Biochemist: The target is a CheW-like domain-containing protein from Shewanella.

Target sequence: MIKSMLTKVINLEPRYLGLISVDMDLDAERIIIMDRISGSILNNTLRPQSGISKTIVSKNYTTLNNIIVGIVDDNMTYNCKFIDGIQAELVDANTVDISQ

Starting nanobody sequence: EVQLQASGGGFVQPGGSLRLSCAASGSSFSLWSHGWFRQAPGKEREFVSAIGAFDPDKSYYADSVKGRFTISRDNSKNTVYLQMNSLRAEDTATYYCAPGATPSSSSGAAYWGQGTQVTVSS

The two are predicted to dock like this:
């Protein structure tokens, strides 16, 4: 009952979270992410330089379609646009890449 | 994480047409803008076209391809297309699809996959 058994006994279960990853339209200047049921704001930030927004949320959003994602155009050339019914991606908190 | 695979390249005579496909795997395709880029030997990678996630009527084109190329997407198939008409010798390049409308890759073909070769020759 050696080192390999002790390694297998330790509890290395993943810690799961939800990820909402958005590569915003070229002209989008802000991203807004909301819970469609409660109205809670999950993210409200300016466009990252990469254009890729990453938002960590509760894993509960990975089995529900309760997220609204929207883009806003501060120069007023285009109306805001929203996509409803989004489900977050299930991710392992130990390995997820949250770089923007 | 999105994985992208471009296909549909080939040999074509000037004035001909090709349709490129870019299949995405992974989640969040519907939330991602996508672009086509190309690189000819000895030249820098250049932007060709992009399509946004949120505004289906708005697409972007390099001046050199406007009126000849059309980008589209089919979210039910997680696929982006580039219809290339009226092809010219100058369009000869390896074509890459990438997430995003902005070329911000830290590496060349390896980051963007192998791409698909388009050769326009008489």
């Amino acid at each position: 009952m050696i080192k390999s058994m002790l390694t297998k006994v330790i509890n290395l279960e993943p810690r799961y979270l939800g990820l909402i990853s958005v590569d915003m339209d070229l002209d989008a200047e802000r991203i807004i992410i909301m819970d469609r049921i409660s109205g809670s704001i999950l993210n409200n930030t300016l466009r990252p330089q990469s254009g890729i927004s990453k938002t960590i949320v509760s894993k509960n959003y990975t089995t529900l379609n309760n997220i609204i994602v929207g883009i806003v155009d501060d120069n007023m050339t285009y109306n805001c646009k929203f996509i409803d019914g989004i489900q977050a991606e299930l991710v392992d908190a130990n390995t997820v890449d949250i770089s923007q | 994480e999105v994985q992208l695979q471009a296909s549909g390249g080939g040999f074509v005579q000037p004035g001909g047409s090709l349709r490129l496909s870019c299949a995405a795997s992974g989640s969040s395709f519907s939330l991602w803008s996508h672009g086509w880029f190309r690189q000819a030997p000895g030249k820098e990678r250049e932007f060709v076209s992009a399509i946004g996630a949120f505004d289906p009527d708005k697409s972007y084109y390099a001046d050199s391809v406007k009126g000849r190329f059309t980008i589209s997407r089919d979210n039910s198939k997680n696929t982006v297309y580039l219809q290339m008409n009226s092809l010219r010798a100058e369009d000869t390049a390896t074509y890459y699809c990438a997430p995003g409308a902005t070329p911000s890759s830290s590496s060349g073909a390896a980051y963007w996959g192998q791409g698909t070769q388009v050769t326009v020759s008489s």

Structural biologist: The structures and binding outcomes here are all predictions, with no experimental measurements behind them.

Biochemist: What does the replacement G100S do in the binder's CDR3?

Structural biologist: G100 hydrogen-bonds through its backbone to target D23. With serine there, predicted binding is essentially unchanged, so the starting design remains the current lead. S100 also bonds to D23, while binder T102 gains a hydrogen bond to the backbone of target S50 and binder L31 loses contact with target V69. These small shifts may cancel out.

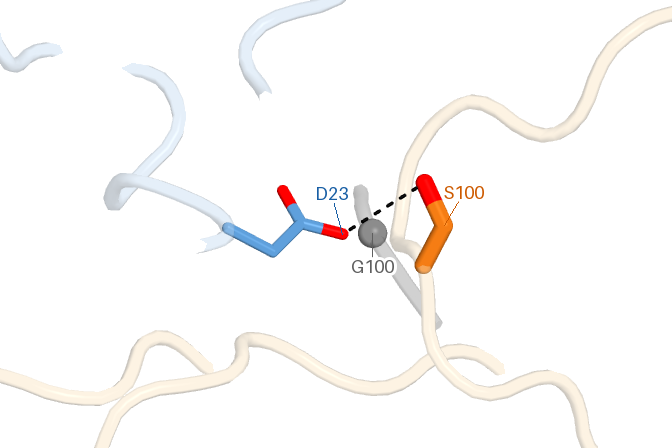
G100S is shown beside target D23, with the old residue in gray, the new one in orange and the target in blue. Dashes in these pictures mark polar contacts in a single prediction; the text follows the consensus of the predictions, so the two can differ.

Biochemist: How about S28E, in CDR1?

Structural biologist: S28 only grazes target S21. The replacement is predicted to leave binding about where it was, and it is not kept. The glutamate finds no lasting partner, which suggests that this position lies at the edge of the interface.

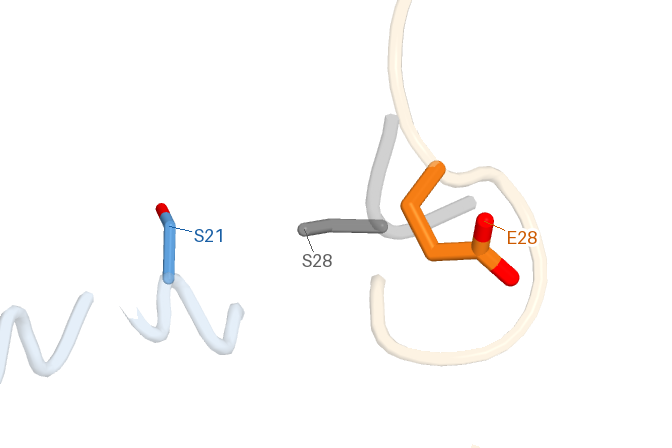
S28E is shown with target S21.

Biochemist: And A53L, in CDR2?

Structural biologist: A53 uses its backbone to hydrogen-bond with target D25. Leucine is predicted to diminish binding sharply. The variant cannot be placed reliably on the target, so there are no new contacts to interpret. Possibly the larger side chain is hard to accommodate where the loop's backbone comes so close.

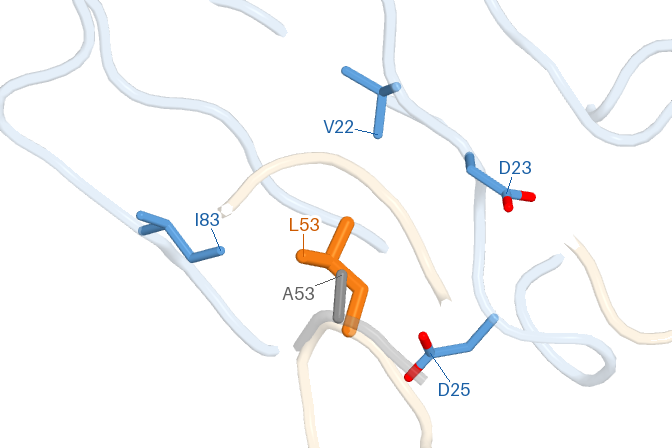
A53L is shown with target V22, D23, D25 and I83.

Biochemist: What happens with W32F, in CDR1?

Structural biologist: W32 rests against target S21, V22, D23 and I52, and hydrogen-bonds to the backbone of S21. This variant is predicted to diminish binding. Phenylalanine still touches S21 and D23, but gives up V22, I52 and the hydrogen bond. Its ring is smaller and has no NH, so both the reach and the donor group of tryptophan probably matter.

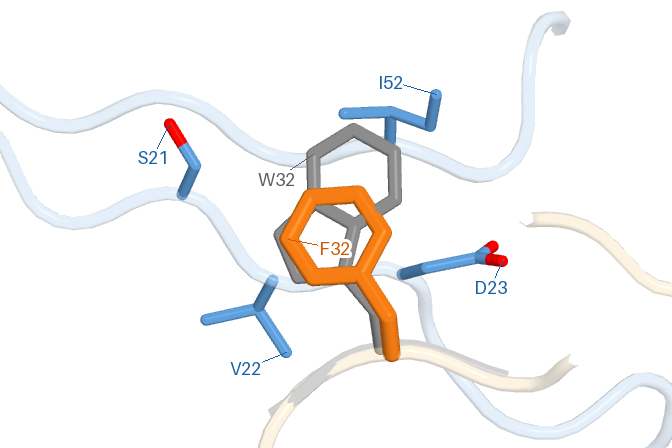
W32F is shown among target S21, V22, D23 and I52.

Biochemist: What about F54Y, which adds a hydroxyl in CDR2?

Structural biologist: F54 nestles among target V22, D25, V69, I71, K81 and I83, and its backbone bonds to D25. The prediction is for greatly diminished binding. No trustworthy arrangement of the complex emerges, but the patch is largely hydrophobic, and I suspect the hydroxyl either crowds it or is buried without a partner.

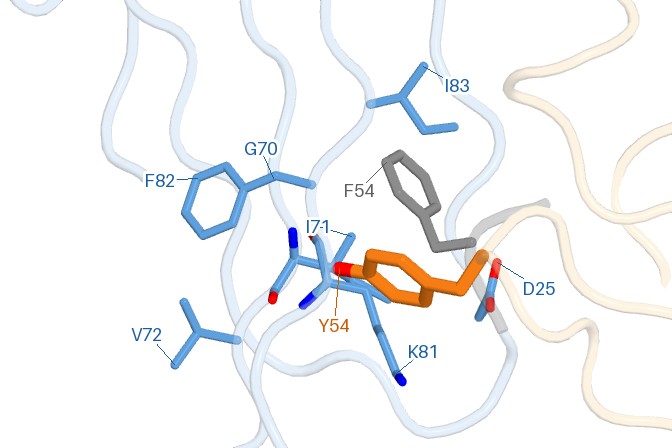
F54Y is laid onto the earlier design's pose, near target D25, G70, I71, V72, K81, F82 and I83.

Biochemist: And F54D at the same position?

Structural biologist: That removes the ring from the same valines and isoleucines of the target. Aspartate is predicted to diminish binding severely. Its placement is uncertain too, though a short, charged side chain would plausibly leave the patch unfilled and be costly to strip of water.

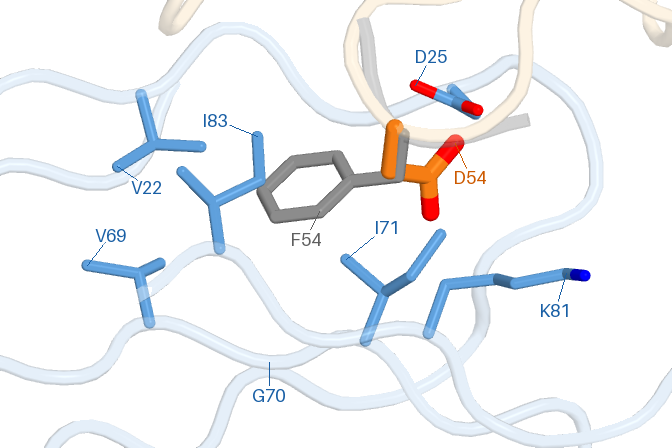
F54D is laid onto the earlier design's pose, among target residues including V22, V69, I71 and I83.

Biochemist: Further along CDR2, what does K58I do?

Structural biologist: K58 forms a salt bridge with target D27. Predicted binding holds about steady, and the current lead keeps its lysine. Isoleucine just brushes D27, and some backbone hydrogen bonding from binder S33 and G100 to target D23 disappears. The salt bridge seems to contribute little, as is common for charge pairs exposed to water.

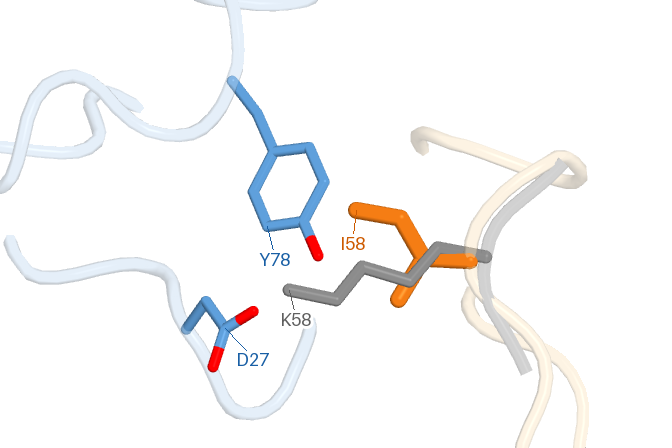
K58I is shown with target D27 and Y78.

Biochemist: Back in CDR1, how does S33R fare?

Structural biologist: S33 hydrogen-bonds with target D23, through both backbone and side chain, and with the backbone of target M24. Arginine is predicted to boost binding, and this variant becomes the current lead. R33 lies against target D23 and D25 and forms a salt bridge with D23. Matching this acidic stretch with a positive charge apparently outweighs the loss of serine's hydrogen bonds, the nearby positive charge of target R47, and lost contacts elsewhere, such as binder Y60 with target L26.

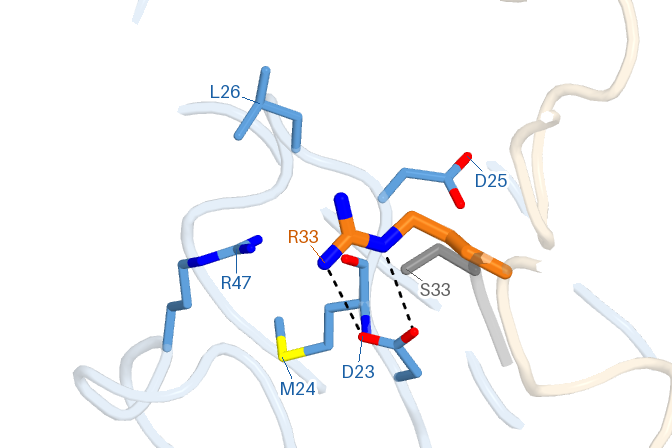
S33R is shown with target D23, M24, D25, L26 and R47.

Biochemist: Starting from that lead, what about R33Y?

Structural biologist: The arginine being replaced pairs with target D23 and leans on D25. Tyrosine is predicted to diminish binding by a wide margin. Yet it touches target D23, D25 and L26 and makes a backbone hydrogen bond with D23, while binder Y60 and T102 also reach L26. The added contacts apparently cannot make up for the missing salt bridge, and the rigid ring may fit awkwardly.

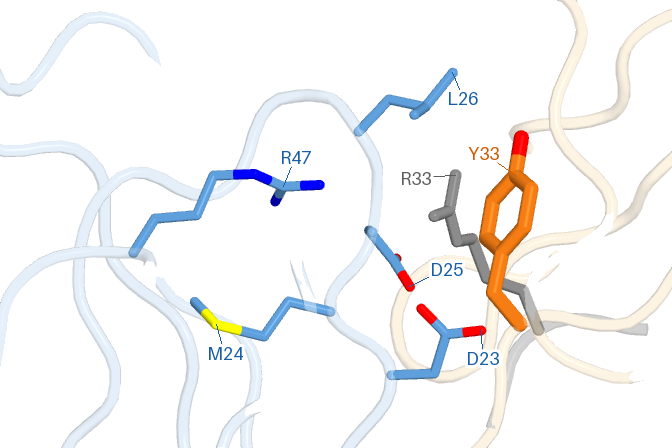
R33Y is shown alongside target D23 through L26 and R47.

Biochemist: And a smaller side chain, with R33V?

Structural biologist: Again the comparison is with arginine and its salt bridge to target D23. Valine is predicted to diminish binding, though less drastically than tyrosine. It touches D23 and bonds to it backbone to backbone, and binder Y60 and A101 gain contact with target L26. The likeliest shortcoming is that valine offers no charge to an acidic surface.

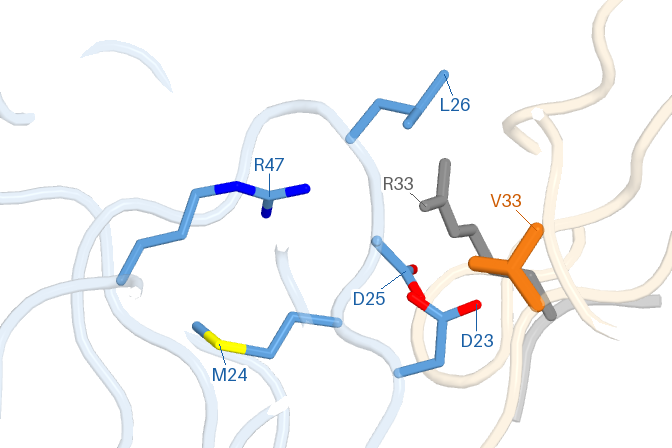
R33V is shown with target D23, M24, D25, L26 and R47.

Biochemist: What does D55P do in CDR2?

Structural biologist: In the current lead, D55 contacts target K81 and makes a backbone hydrogen bond to target D25. Binding is predicted to diminish steeply. Proline touches D25 but has no backbone NH to donate, and binder A53 loses its bond to D25 as well. Binder F54, K58 and Y60 form new polar contacts with that aspartate, which suggests a rearranged grip that substitutes poorly for the original.

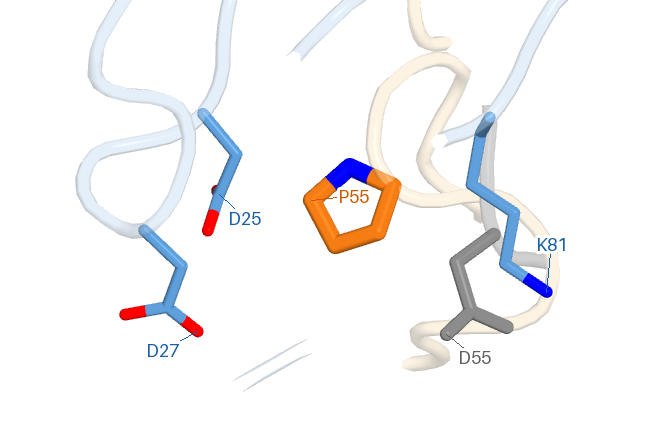
D55P is shown with target D25, D27 and K81.

Biochemist: How about G52P, in the same loop?

Structural biologist: G52 makes only glancing contact with target D25. Here proline is predicted to boost binding, so it joins R33 in the current lead. P52 settles against D25, and the only contact lost elsewhere is between binder L31 and target I83. The ring adds packing and may also stiffen the loop in a shape that presents its backbone to D25. Unlike D55, the glycine had no hydrogen bond with the target to lose.

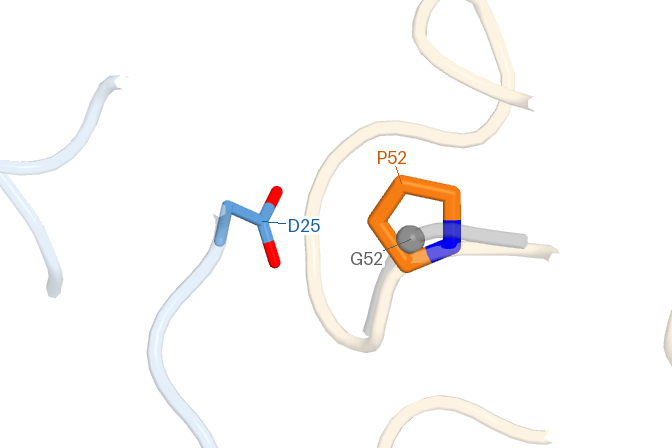
G52P is shown beside target D25.

Biochemist: With that proline in place, what about F54L?

Structural biologist: F54 now contacts target V22, D25, V69, G70, I71, K81 and I83. Leucine is predicted to diminish binding. It keeps the backbone bond to D25 and much of the patch, and adds target F82, but no longer packs against V22 or D25. Binder W32 also loses its hydrogen bond to target S21, and binder K58 its salt bridge. Leucine seems to have suitable chemistry, but probably fills the site less well than a flat ring.

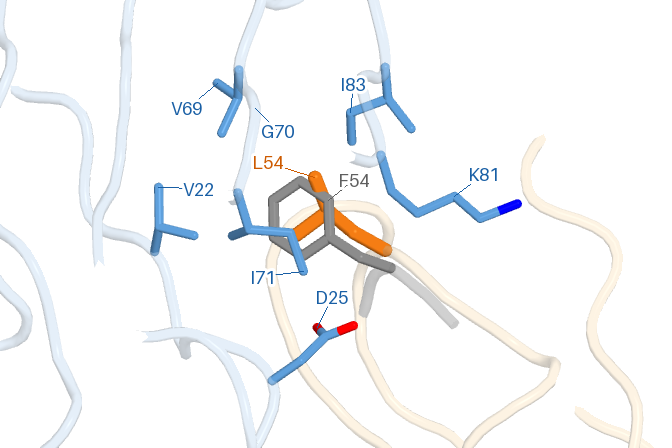
F54L is shown among target V22, D25, V69, G70, I71, K81 and I83.

Biochemist: What does A53L do in this newer background?

Structural biologist: A53 still makes its backbone bond to target D25. Once more, leucine is predicted to diminish binding greatly. This time the model shows it keeping that bond and touching target I83, while binder L31 gains contact with target S21 and binder W32 loses its hydrogen bond there. Those changes hardly explain so large an effect, although the extra bulk may strain the fit.

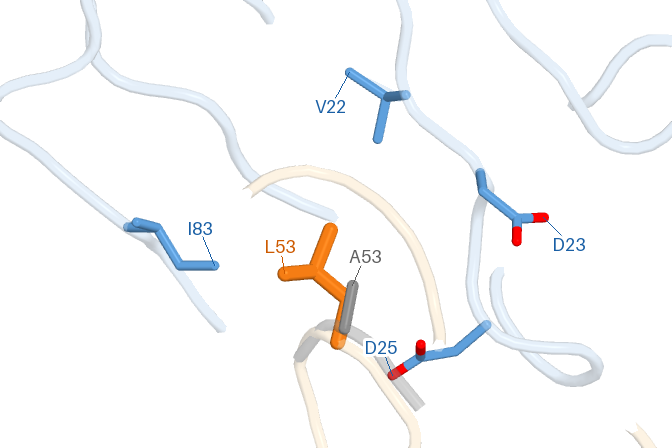
A53L is shown near target V22, D23, D25 and I83.

Biochemist: And F54S?

Structural biologist: This replaces the ring that spans the target's hydrophobic patch around V22, V69, I71 and I83. Predicted binding is heavily diminished, and the variant has no dependable position on the target. Serine is presumably too small and polar to cover that surface.

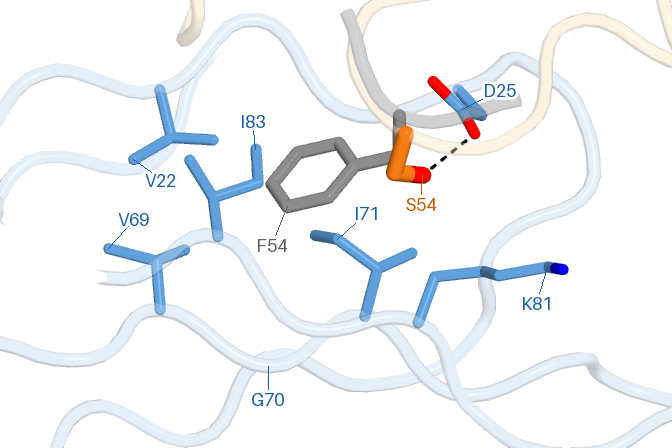
F54S is shown among target residues including V22, V69, I71 and I83.

Biochemist: What about R33I, in CDR1?

Structural biologist: In the current lead, R33 sits against target D23, forming a salt bridge and a backbone hydrogen bond with it, close to target R47. Isoleucine is predicted to diminish binding, so arginine stays. I33 spreads its contacts over target D23, M24, D25 and L26 but makes neither polar interaction. As with tyrosine and valine, packing appears to be a poor exchange for the charge pair.

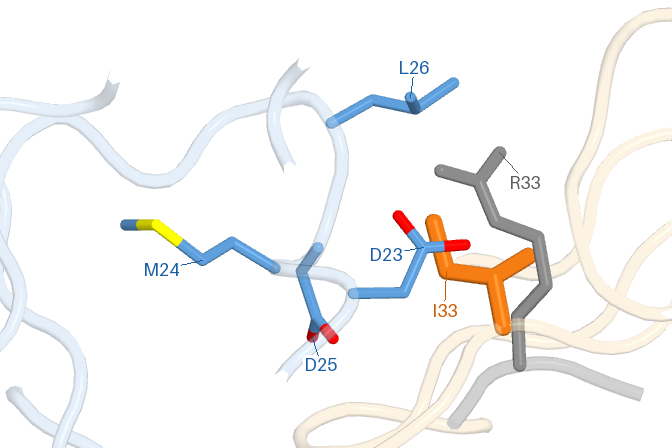
R33I is shown with target D23, M24, D25 and L26.

Biochemist: Which design comes out best overall?

Structural biologist: The one carrying S33R and G52P. Together they are predicted to boost binding greatly over the starting nanobody, and the interface is modelled with confidence.

Its sequence is: EVQLQASGGGFVQPGGSLRLSCAASGSSFSLWRHGWFRQAPGKEREFVSAIPAFDPDKSYYADSVKGRFTISRDNSKNTVYLQMNSLRAEDTATYYCAPGATPSSSSGAAYWGQGTQVTVSS

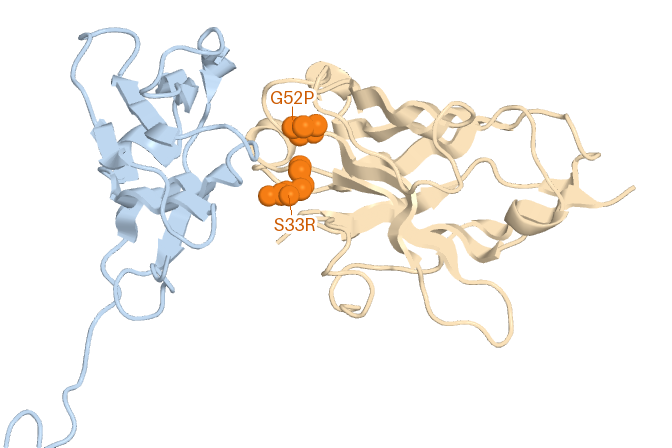
The whole final complex is shown with the target in pale blue, the binder in pale orange and the S33R and G52P side chains as orange spheres.

Biochemist: So what does this target want from a binder?

Structural biologist: The predictions favor a binder whose CDR1 and CDR2 cover a hydrophobic patch on the target's strands and engage the aspartates beside it. For the patch, formed by target V22, V69, I71 and I83, they favor phenylalanine at binder position 54. Leucine falls short there, and tyrosine, aspartate and serine fall much further. Tryptophan is preferred to phenylalanine at binder position 32, where it reaches target I52 and bonds to the backbone of target S21. Binder L31 adds hydrophobic contact, though no variant tests it.

For the aspartates, the predictions favor arginine at binder position 33, paired with target D23, and proline at 52, ahead of the stretch from 53 to 55 whose backbone holds target D25. They argue against extra bulk in place of alanine at 53, proline at 55, and trading the charge at 33 for hydrophobic contact. The replacements tried at binder positions 28, 58 and 100 make little predicted difference.